Designing a nanobody against a Pseudomonas DUF3077 domain-containing protein

Target, a DUF3077 domain-containing protein from Pseudomonas: MKKPTPNPPEQAHSHPLFCVRPDLSTEEALSNASEILENAVVTGHEAAEHMHGLHREQLMTLVQSVEMAQILVEAALAREFPVAGSSI

Starting nanobody, numbered sequentially along the chain like the target: QVQLVESGGGLVQAGGSLRLSCAASGSTLSGYHVGWYRQAPGKQREVVATSSLYRSPTYADSVKGRFTISRDNDKNTVDLQMNNLKPEDTADYYCRAAALGVDGTLLIYWGQGTQVTVSS

Here is the predicted structure of the unmutated complex.
């Protein structure tokens, strides 16, 4: 048996855009991304509890980068999809 | 820049409750990623709870079901309701607010902390 089938989602017959599943809205995608990033921040802090020195600092630098991304996603959500009642 | 002042700490018996409050001044907390952290003697500072606009708050496993973070934008505060307290919850508790600066750097602001002691 060969693997010539286009079963992998390489196709791409569509434009090469940053797409997720066709039935997932942009707001849902970004909200899910924010949740993933938030959980990564928490997990990173928990892992750092058992580390010291340079290795801990390297992990915390990574965690800070993840938090920066989460803040950007939240800002994009607030701008494009204001929370009803509202952004409060 | 924002200034954060925590309050509500104290001595409480195991099984008891406390409500911590973090009051912000100098800027509104809207647009900040806000959370509560704690540091017990001899340990690294650890996350307790964080708040977001678009999803439920996130909690450390050790406090899930017992602690609740809430934000009040009108009062510019972030509170931590702590129920069923245990001796291992004894720590200095800190409010943290984070935002991105115009140059893309992460700006982090900490309060001075409030002490919570849980006796058995």
């Amino acid at each position: 048996m060969k693997k010539p089938t286009p079963n992998p989602p390489e196709q791409a017959h569509s434009h090469p855009l940053f797409c997720v599943r066709p039935d997932l809205s942009t707001e849902e995608a970004l909200s899910n991304a924010s949740e993933i990033l938030e959980n990564a921040v928490v997990t990173g802090h928990e892992a750092a509890e058992h580390m010291h020195g340079l290795h801990r600092e390297q992990l915390m630098t990574l965690v800070q980068s993840v938090e920066m991304a989460q803040i950007l996603v939240e800002a994009a959500l607030a701008r494009e999809f204001p929370v009803a009642g509202s952004s409060i | 820049q924002v200034q954060l002042v925590e309050s509500g700490g104290g001595l409480v018996q195991a099984g008891g409750s406390l409500r911590l409050s973090c009051a912000a001044s100098g800027s509104t907390l809207s647009g900040y990623h806000v959370g509560w952290y704690r540091q017990a003697p001899g340990k690294q500072r650890e996350v307790v709870a964080t708040s977001s606009l678009y999803r439920s708050p996130t909690y450390a496993d050790s406090v899930k079901g017992r602690f609740t973070i809430s934000r009040d934008n009108d009062k510019n505060t972030v509170d931590l309701q702590m129920n069923n307290l245990k001796p291992e919850d004894t720590a200095d508790y800190y409010c943290r607010a984070a935002a991105l600066g115009v140059d893309g750097t992460l700006l982090i602001y900490w309060g001075q902390g409030t002490q919570v002691t849980v006796s058995s």

The structures and binding outcomes described here are computational predictions, not measurements.

1. The L53F mutant was predicted to bind about as tightly as the starting design, which remained the template. Leu53, in the binder's CDR2, hydrogen-bonded to target Glu74 through its backbone. Phenylalanine kept that bond and laid its ring against target Val83 and Ser86, but the extra contact brought no evident benefit.

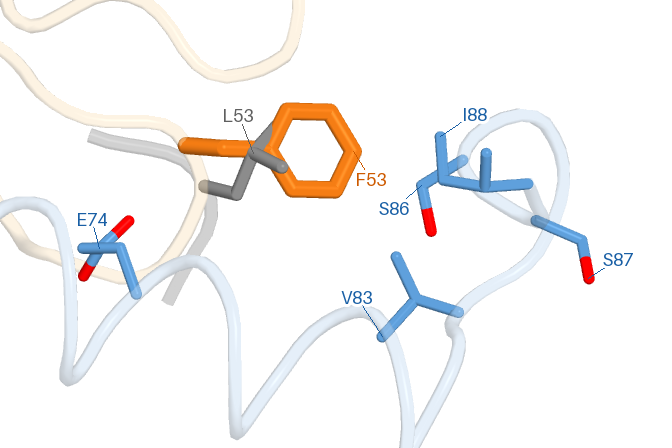
L53F near target Glu74, Val83 and Ser86, with the old side chain in gray, the new one in orange and target residues in blue. Dashes in these pictures mark polar contacts in a single prediction; the text goes by what most predictions agree on, which may be fewer bonds.

2. H33S+S52T was predicted to bind more weakly and was discarded. In the template, CDR1 His33 hydrogen-bonded to target Glu38 and Glu67 and rested against Ile71, while CDR2 Ser52 hydrogen-bonded to target Glu74. The mutant could not be placed reliably on the target, so its contacts were unknown. Serine may have been too short to replace histidine, or threonine's methyl group may have crowded its site.

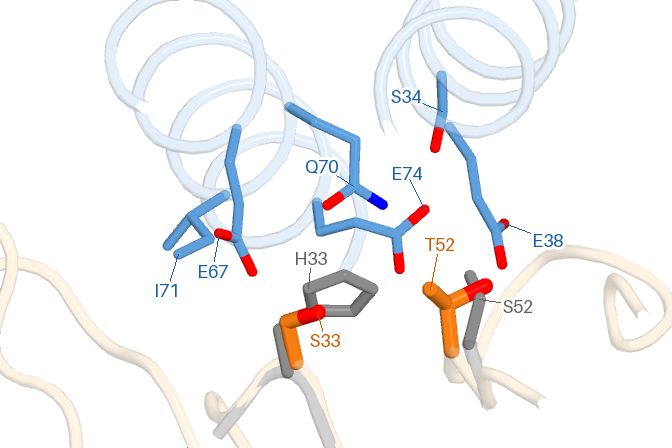
H33S+S52T with target Glu38, Glu67, Ile71 and Glu74.

3. L100V+L106Y, both in CDR3, gave a mutant predicted to bind more tightly, and it became the template. Val100 covered the same hydrophobic patch as leucine had, formed by target Met68, Ile71 and Leu72. Tyr106 kept the contacts with target Gln64 and Met68 and added a hydrogen bond to Glu67. Elsewhere, binder His33 and Thr50 lost their hydrogen bonds to target Glu38. A better fit along the target helix was a plausible explanation, but neither replacement could be credited alone.

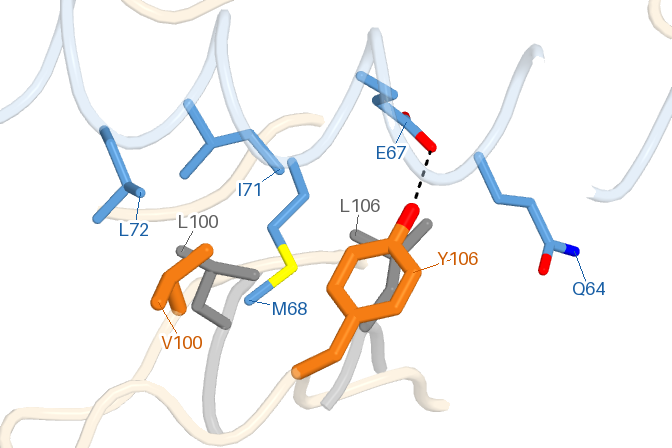
L100V+L106Y with target Gln64, Glu67, Met68, Ile71 and Leu72.

4. With H33K, the nanobody was predicted to bind more tightly, and the lysine was carried forward. In this template, His33 lay against target Gln70 and Ile71. Lys33 kept the Ile71 contact, hydrogen-bonded to Gln70 and formed salt bridges with target Glu38 and Glu67. Histidine is mostly uncharged at neutral pH, whereas lysine holds a positive charge on a long, flexible chain, which probably suited the space between these glutamates.

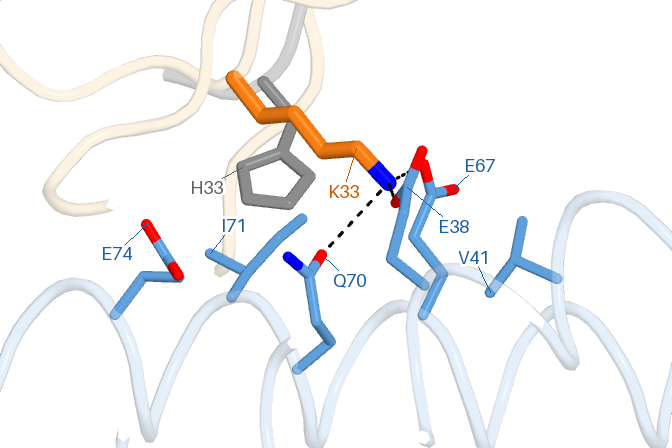
H33K with target Glu38, Glu67, Gln70 and Ile71.

5. L53R left predicted binding essentially unchanged and was not adopted. Leu53 now lay against target Glu74 and Ala75, besides making its backbone bond to Glu74. Arginine gave up these contacts and only grazed target Ala84, while binder Thr50 and Ser52 gained hydrogen bonds to target Glu38 and Glu74, respectively. The new charge found no acidic partner, so it apparently had little to offer here.

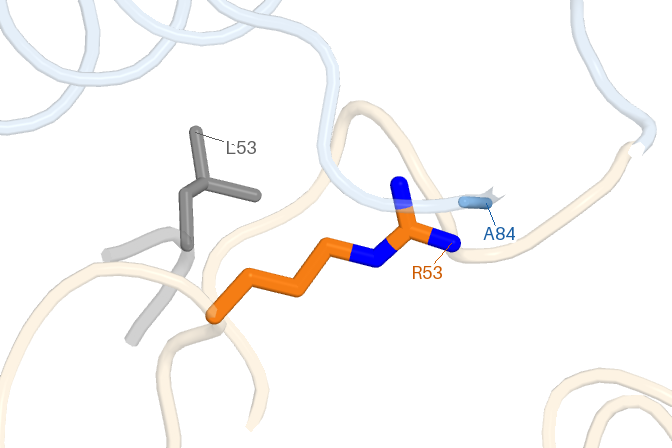
L53R near target Ala84, with the old binder overlaid on the new pose.

6. The mutant Y54N+I108L was predicted to bind more weakly, and the template stood. CDR2 Tyr54 had hydrogen-bonded to target Glu27 and lain against Glu74 and Leu77. The shorter asparagine kept a backbone bond to Glu74 and touched target Ala78, but no longer reached Glu27 or Leu77. In CDR3, Ile108 had only brushed target Glu67, and leucine made no lasting contact. The lost reach at position 54 seemed the likelier cause, although the replacements were not tested separately.

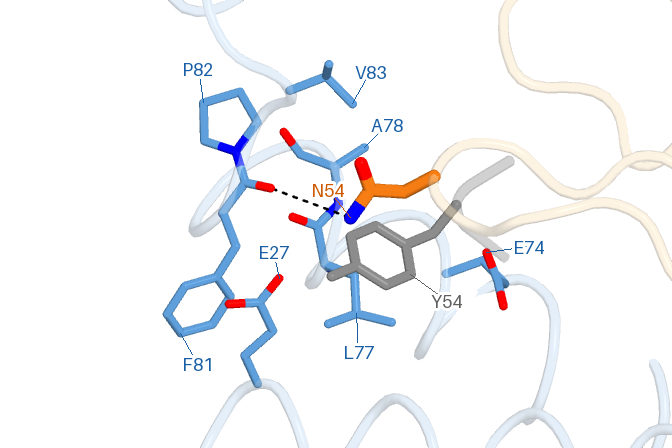
Y54N with target Glu27, Glu74, Leu77 and Ala78.

7. A99I, in CDR3, was predicted to bind more weakly and was dropped. Alanine and isoleucine alike made only glancing contact with target Ile71, so the added bulk bought no packing. Some CDR2 contacts shifted, with Tyr54 leaving target Glu74 and gaining Phe81, but the contacts offered no clear explanation for the result.

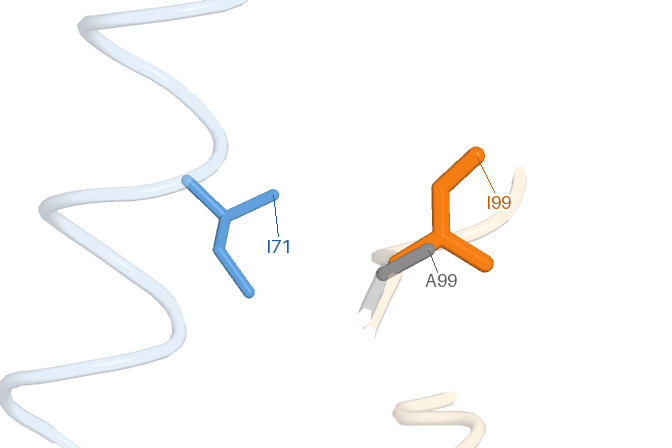
A99I beside target Ile71.

8. Weaker binding was also predicted for R96A, so the arginine stayed. Arg96, at the base of CDR3, formed a salt bridge with target Glu67, whereas alanine had no persistent contact with the target. New hydrogen bonds from binder Thr50 and Ser52 did not make up the difference. This single replacement suggested that the charge pair mattered even with binder Lys33 also available to Glu67.

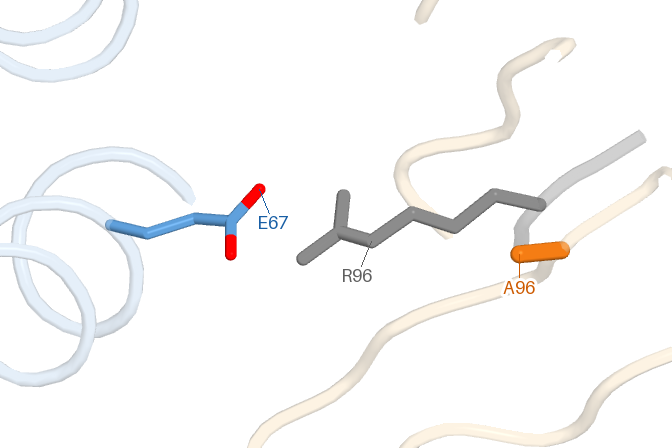
R96A with target Glu67.

9. V100G was predicted to bind much more weakly and was rejected. Val100 had sat against target Met68, Ile71 and Leu72, while glycine scarcely reached Ile71. Removing the side chain probably left this hydrophobic patch uncovered, and glycine may also have made CDR3 more flexible, raising the cost of ordering the loop on binding.

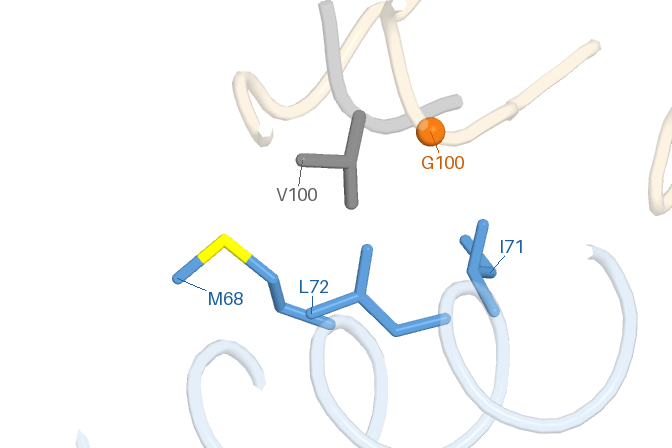
V100G with target Met68, Ile71 and Leu72.

10. For Y106F, predicted binding was about the same, and tyrosine was retained. Phenylalanine, lacking the hydroxyl, lost the hydrogen bond to target Glu67, but still lay against Gln64, Glu67 and Met68 and also touched Ile71. The ring's packing therefore appeared to matter more than the hydrogen bond, which may have been worth little in competition with water.

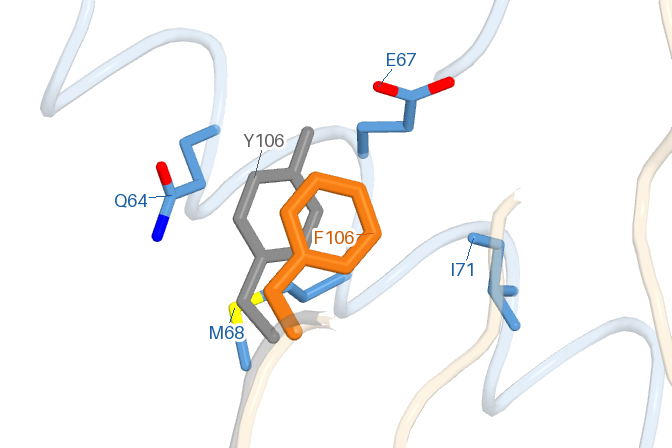
Y106F with target Gln64, Glu67, Met68 and Ile71.

11. The A98I mutant was predicted to bind more weakly and was set aside. CDR3 Ala98 lay just within reach of target Glu67 and Ile71. Isoleucine made firmer contact with Ile71, but the nanobody shifted on the target, and binder Leu53 lost contact with target Ala75. The larger, branched side chain may have fitted only by displacing the rest of the interface.

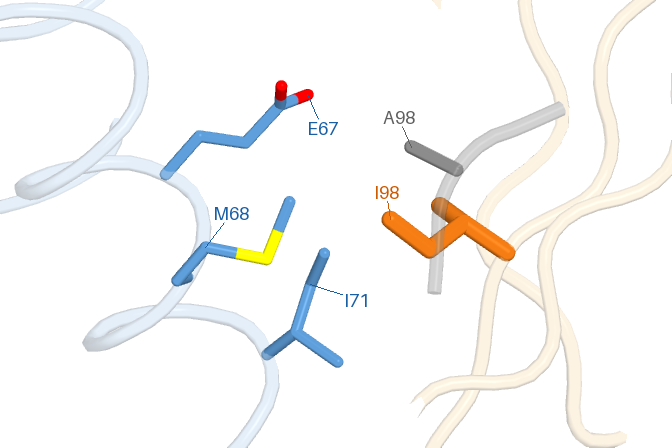
A98I with target Glu67, Met68 and Ile71.

12. L53E was predicted to bind neither more tightly nor more weakly, leaving the template unchanged. Glutamate gave up leucine's contacts with target Glu74 and Ala75 and lay against Val83 instead. Aromatic, positive and negative side chains had now given similar outcomes at position 53, suggesting that this side chain contributed little in those templates.

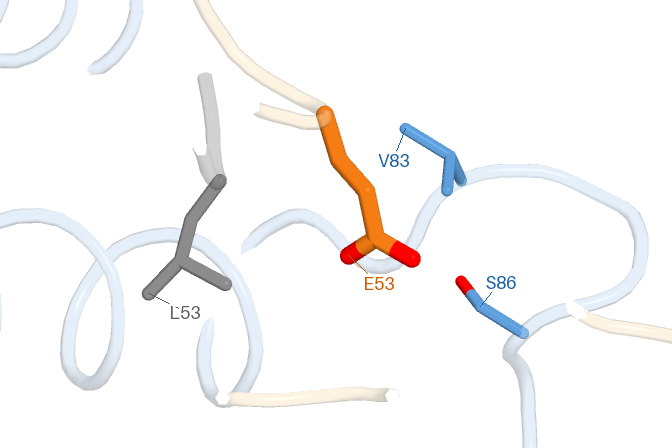
L53E near target Val83 and Ser86, with the old binder overlaid on the new pose.

13. Y54R was predicted to bind more tightly and became the new template. Tyrosine's hydrogen bond to target Glu27 gave way to a salt bridge. Arg54 kept the backbone bond to target Glu74 and the contact with Leu77, and it also touched Val83 and hydrogen-bonded to the backbone of Phe81. Nearby, binder Thr50 and Ser52 gained hydrogen bonds to target Glu38 and Gln70, respectively. Arginine probably suited this site because its long stem could cover nonpolar surface while its charged tip reached Glu27, a reach that asparagine had lacked.

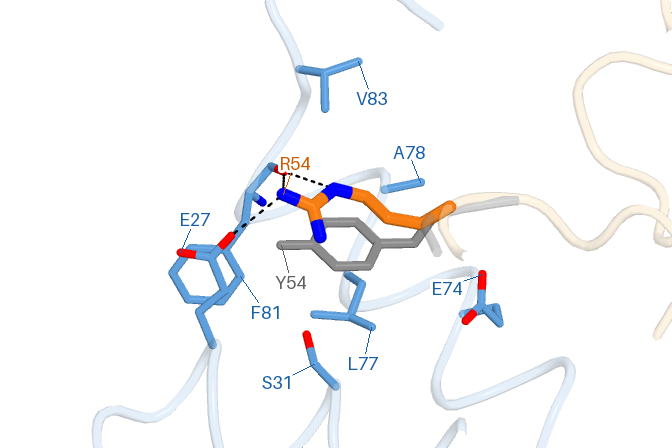
Y54R with target Glu27, Glu74, Leu77, Phe81 and Val83.

14. Much weaker binding was predicted for K33Y+Y106Q, and neither replacement was kept. Lys33 had paired with target Glu38 and Glu67, and Tyr106 had rested on target Gln64, Glu67 and Met68. No dependable arrangement of the mutant complex emerged, so new contacts could not be assigned. Losing the positive charge at 33, the hydrophobic ring at 106, or both could have been responsible.

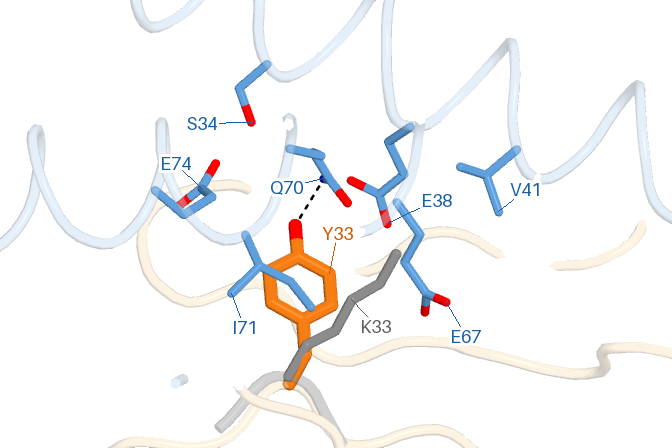
K33Y with target Glu38, Glu67, Gln70 and Ile71.

15. L53R, this time in the template containing Arg54, was predicted to bind more weakly, so leucine remained. Arg53 exchanged leucine's contacts with target Glu74 and Ala75 for a hydrogen bond to Ser86. Binder Arg54 lost its backbone bond to target Glu74, and binder Ser52 lost its bond to target Gln70. The replacement had been neutral beside Tyr54, but now produced a run of arginines at 53, 54 and 55, whose crowded charges may have unsettled CDR2.

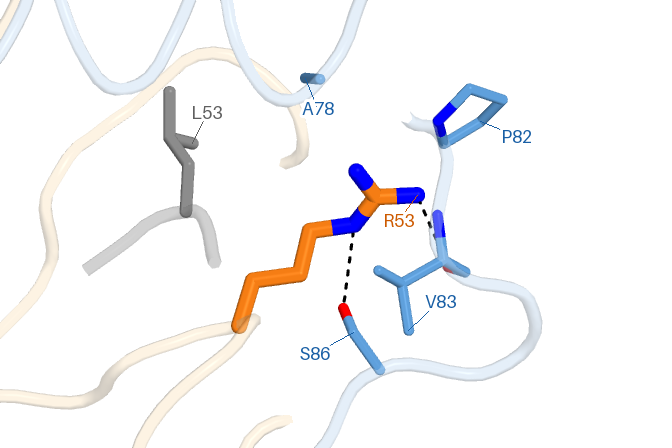
L53R near target Val83 and Ser86, with the old binder overlaid on the new pose.

16. L53Y+V100T was predicted to bind far more weakly and was discarded. Tyr53 kept the backbone bond to target Glu74, spread over Leu77, Ala78, Val83 and Ser86, and hydrogen-bonded to Ser86 and the Val83 backbone. Thr100 touched only target Leu72, losing Met68 and Ile71. Threonine resembles valine in shape but swaps a methyl for a hydroxyl, which probably suited the hydrophobic patch poorly. That reading agreed with V100G, although Tyr53 could have shared the blame, since neighboring Arg55 lost its contacts with target Glu74.

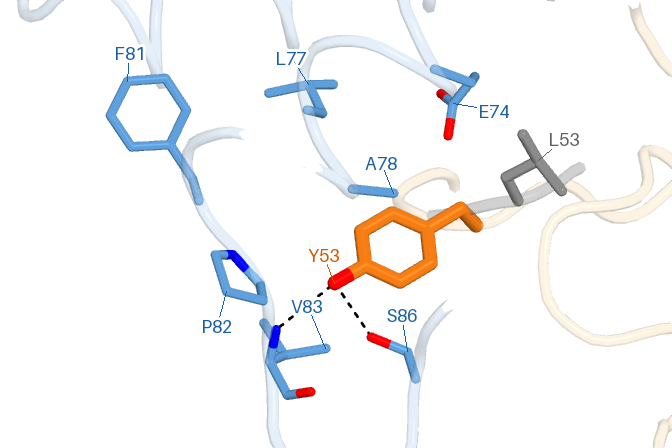
L53Y with target Glu74, Leu77, Ala78, Val83 and Ser86.

17. S52R+R96S yielded a mutant predicted to bind much more weakly, and the template was kept. Ser52 had hydrogen-bonded to target Gln70 and lain against Glu74. Arginine instead formed a salt bridge with target Glu35 and touched Glu38. Ser96, like alanine before it, lost the salt bridge to target Glu67. That loss probably explained part of the outcome, and the larger drop than with R96A hinted that Arg52 was also unfavorable, although the templates differed.

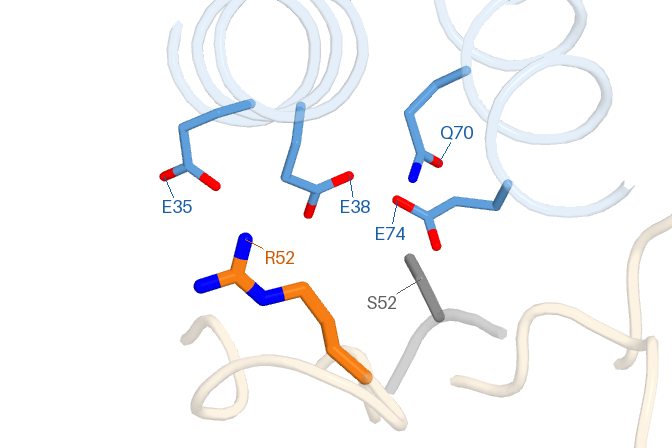
S52R with target Glu35, Glu38, Gln70 and Glu74.

The best design was the mutant from paragraph 13, carrying H33K+Y54R+L100V+L106Y. It was predicted to bind much more tightly than the starting nanobody, with moderate confidence in the modelled interface.

Final sequence: QVQLVESGGGLVQAGGSLRLSCAASGSTLSGYKVGWYRQAPGKQREVVATSSLRRSPTYADSVKGRFTISRDNDKNTVDLQMNNLKPEDTADYYCRAAAVGVDGTYLIYWGQGTQVTVSS

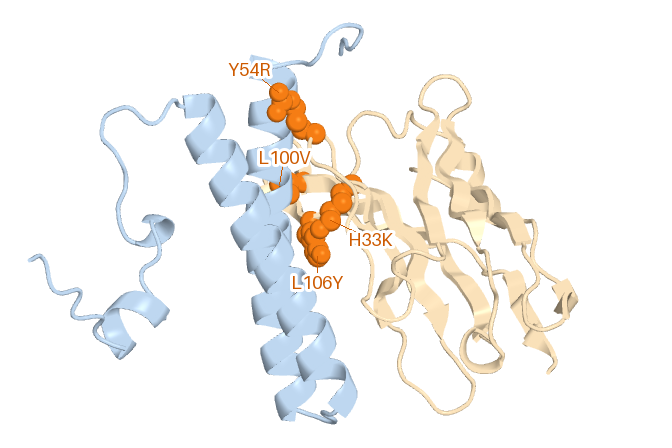
The final complex, with the target in pale blue, the binder in pale orange and the side chains that differ from the start as orange spheres.

Against this acidic, largely helical surface, the predictions favored long, positively charged side chains at particular binder positions: Lys33 between target Glu38 and Glu67, Arg96 at Glu67, and Arg54 at Glu27. Alongside these, they favored a hydrophobic residue such as valine at binder position 100, covering target Met68, Ile71 and Leu72, and an aromatic ring at 106, with or without a hydroxyl, over target Gln64 and Met68. Binder position 53 tolerated several side chains, but none improved on leucine. Serine remained the safest choice at 52, although its replacements were tested only in pairs.

The predictions argued against removing the binder's charge at 96, placing glycine or probably a polar residue at 100, shortening the side chain at 54 (also tested only in a pair), and enlarging Ala98 or Ala99 to isoleucine. They also disfavored an extra arginine at 53 beside Arg54, suggesting that positive charge helped only where it met an acidic partner without disturbing its neighbors.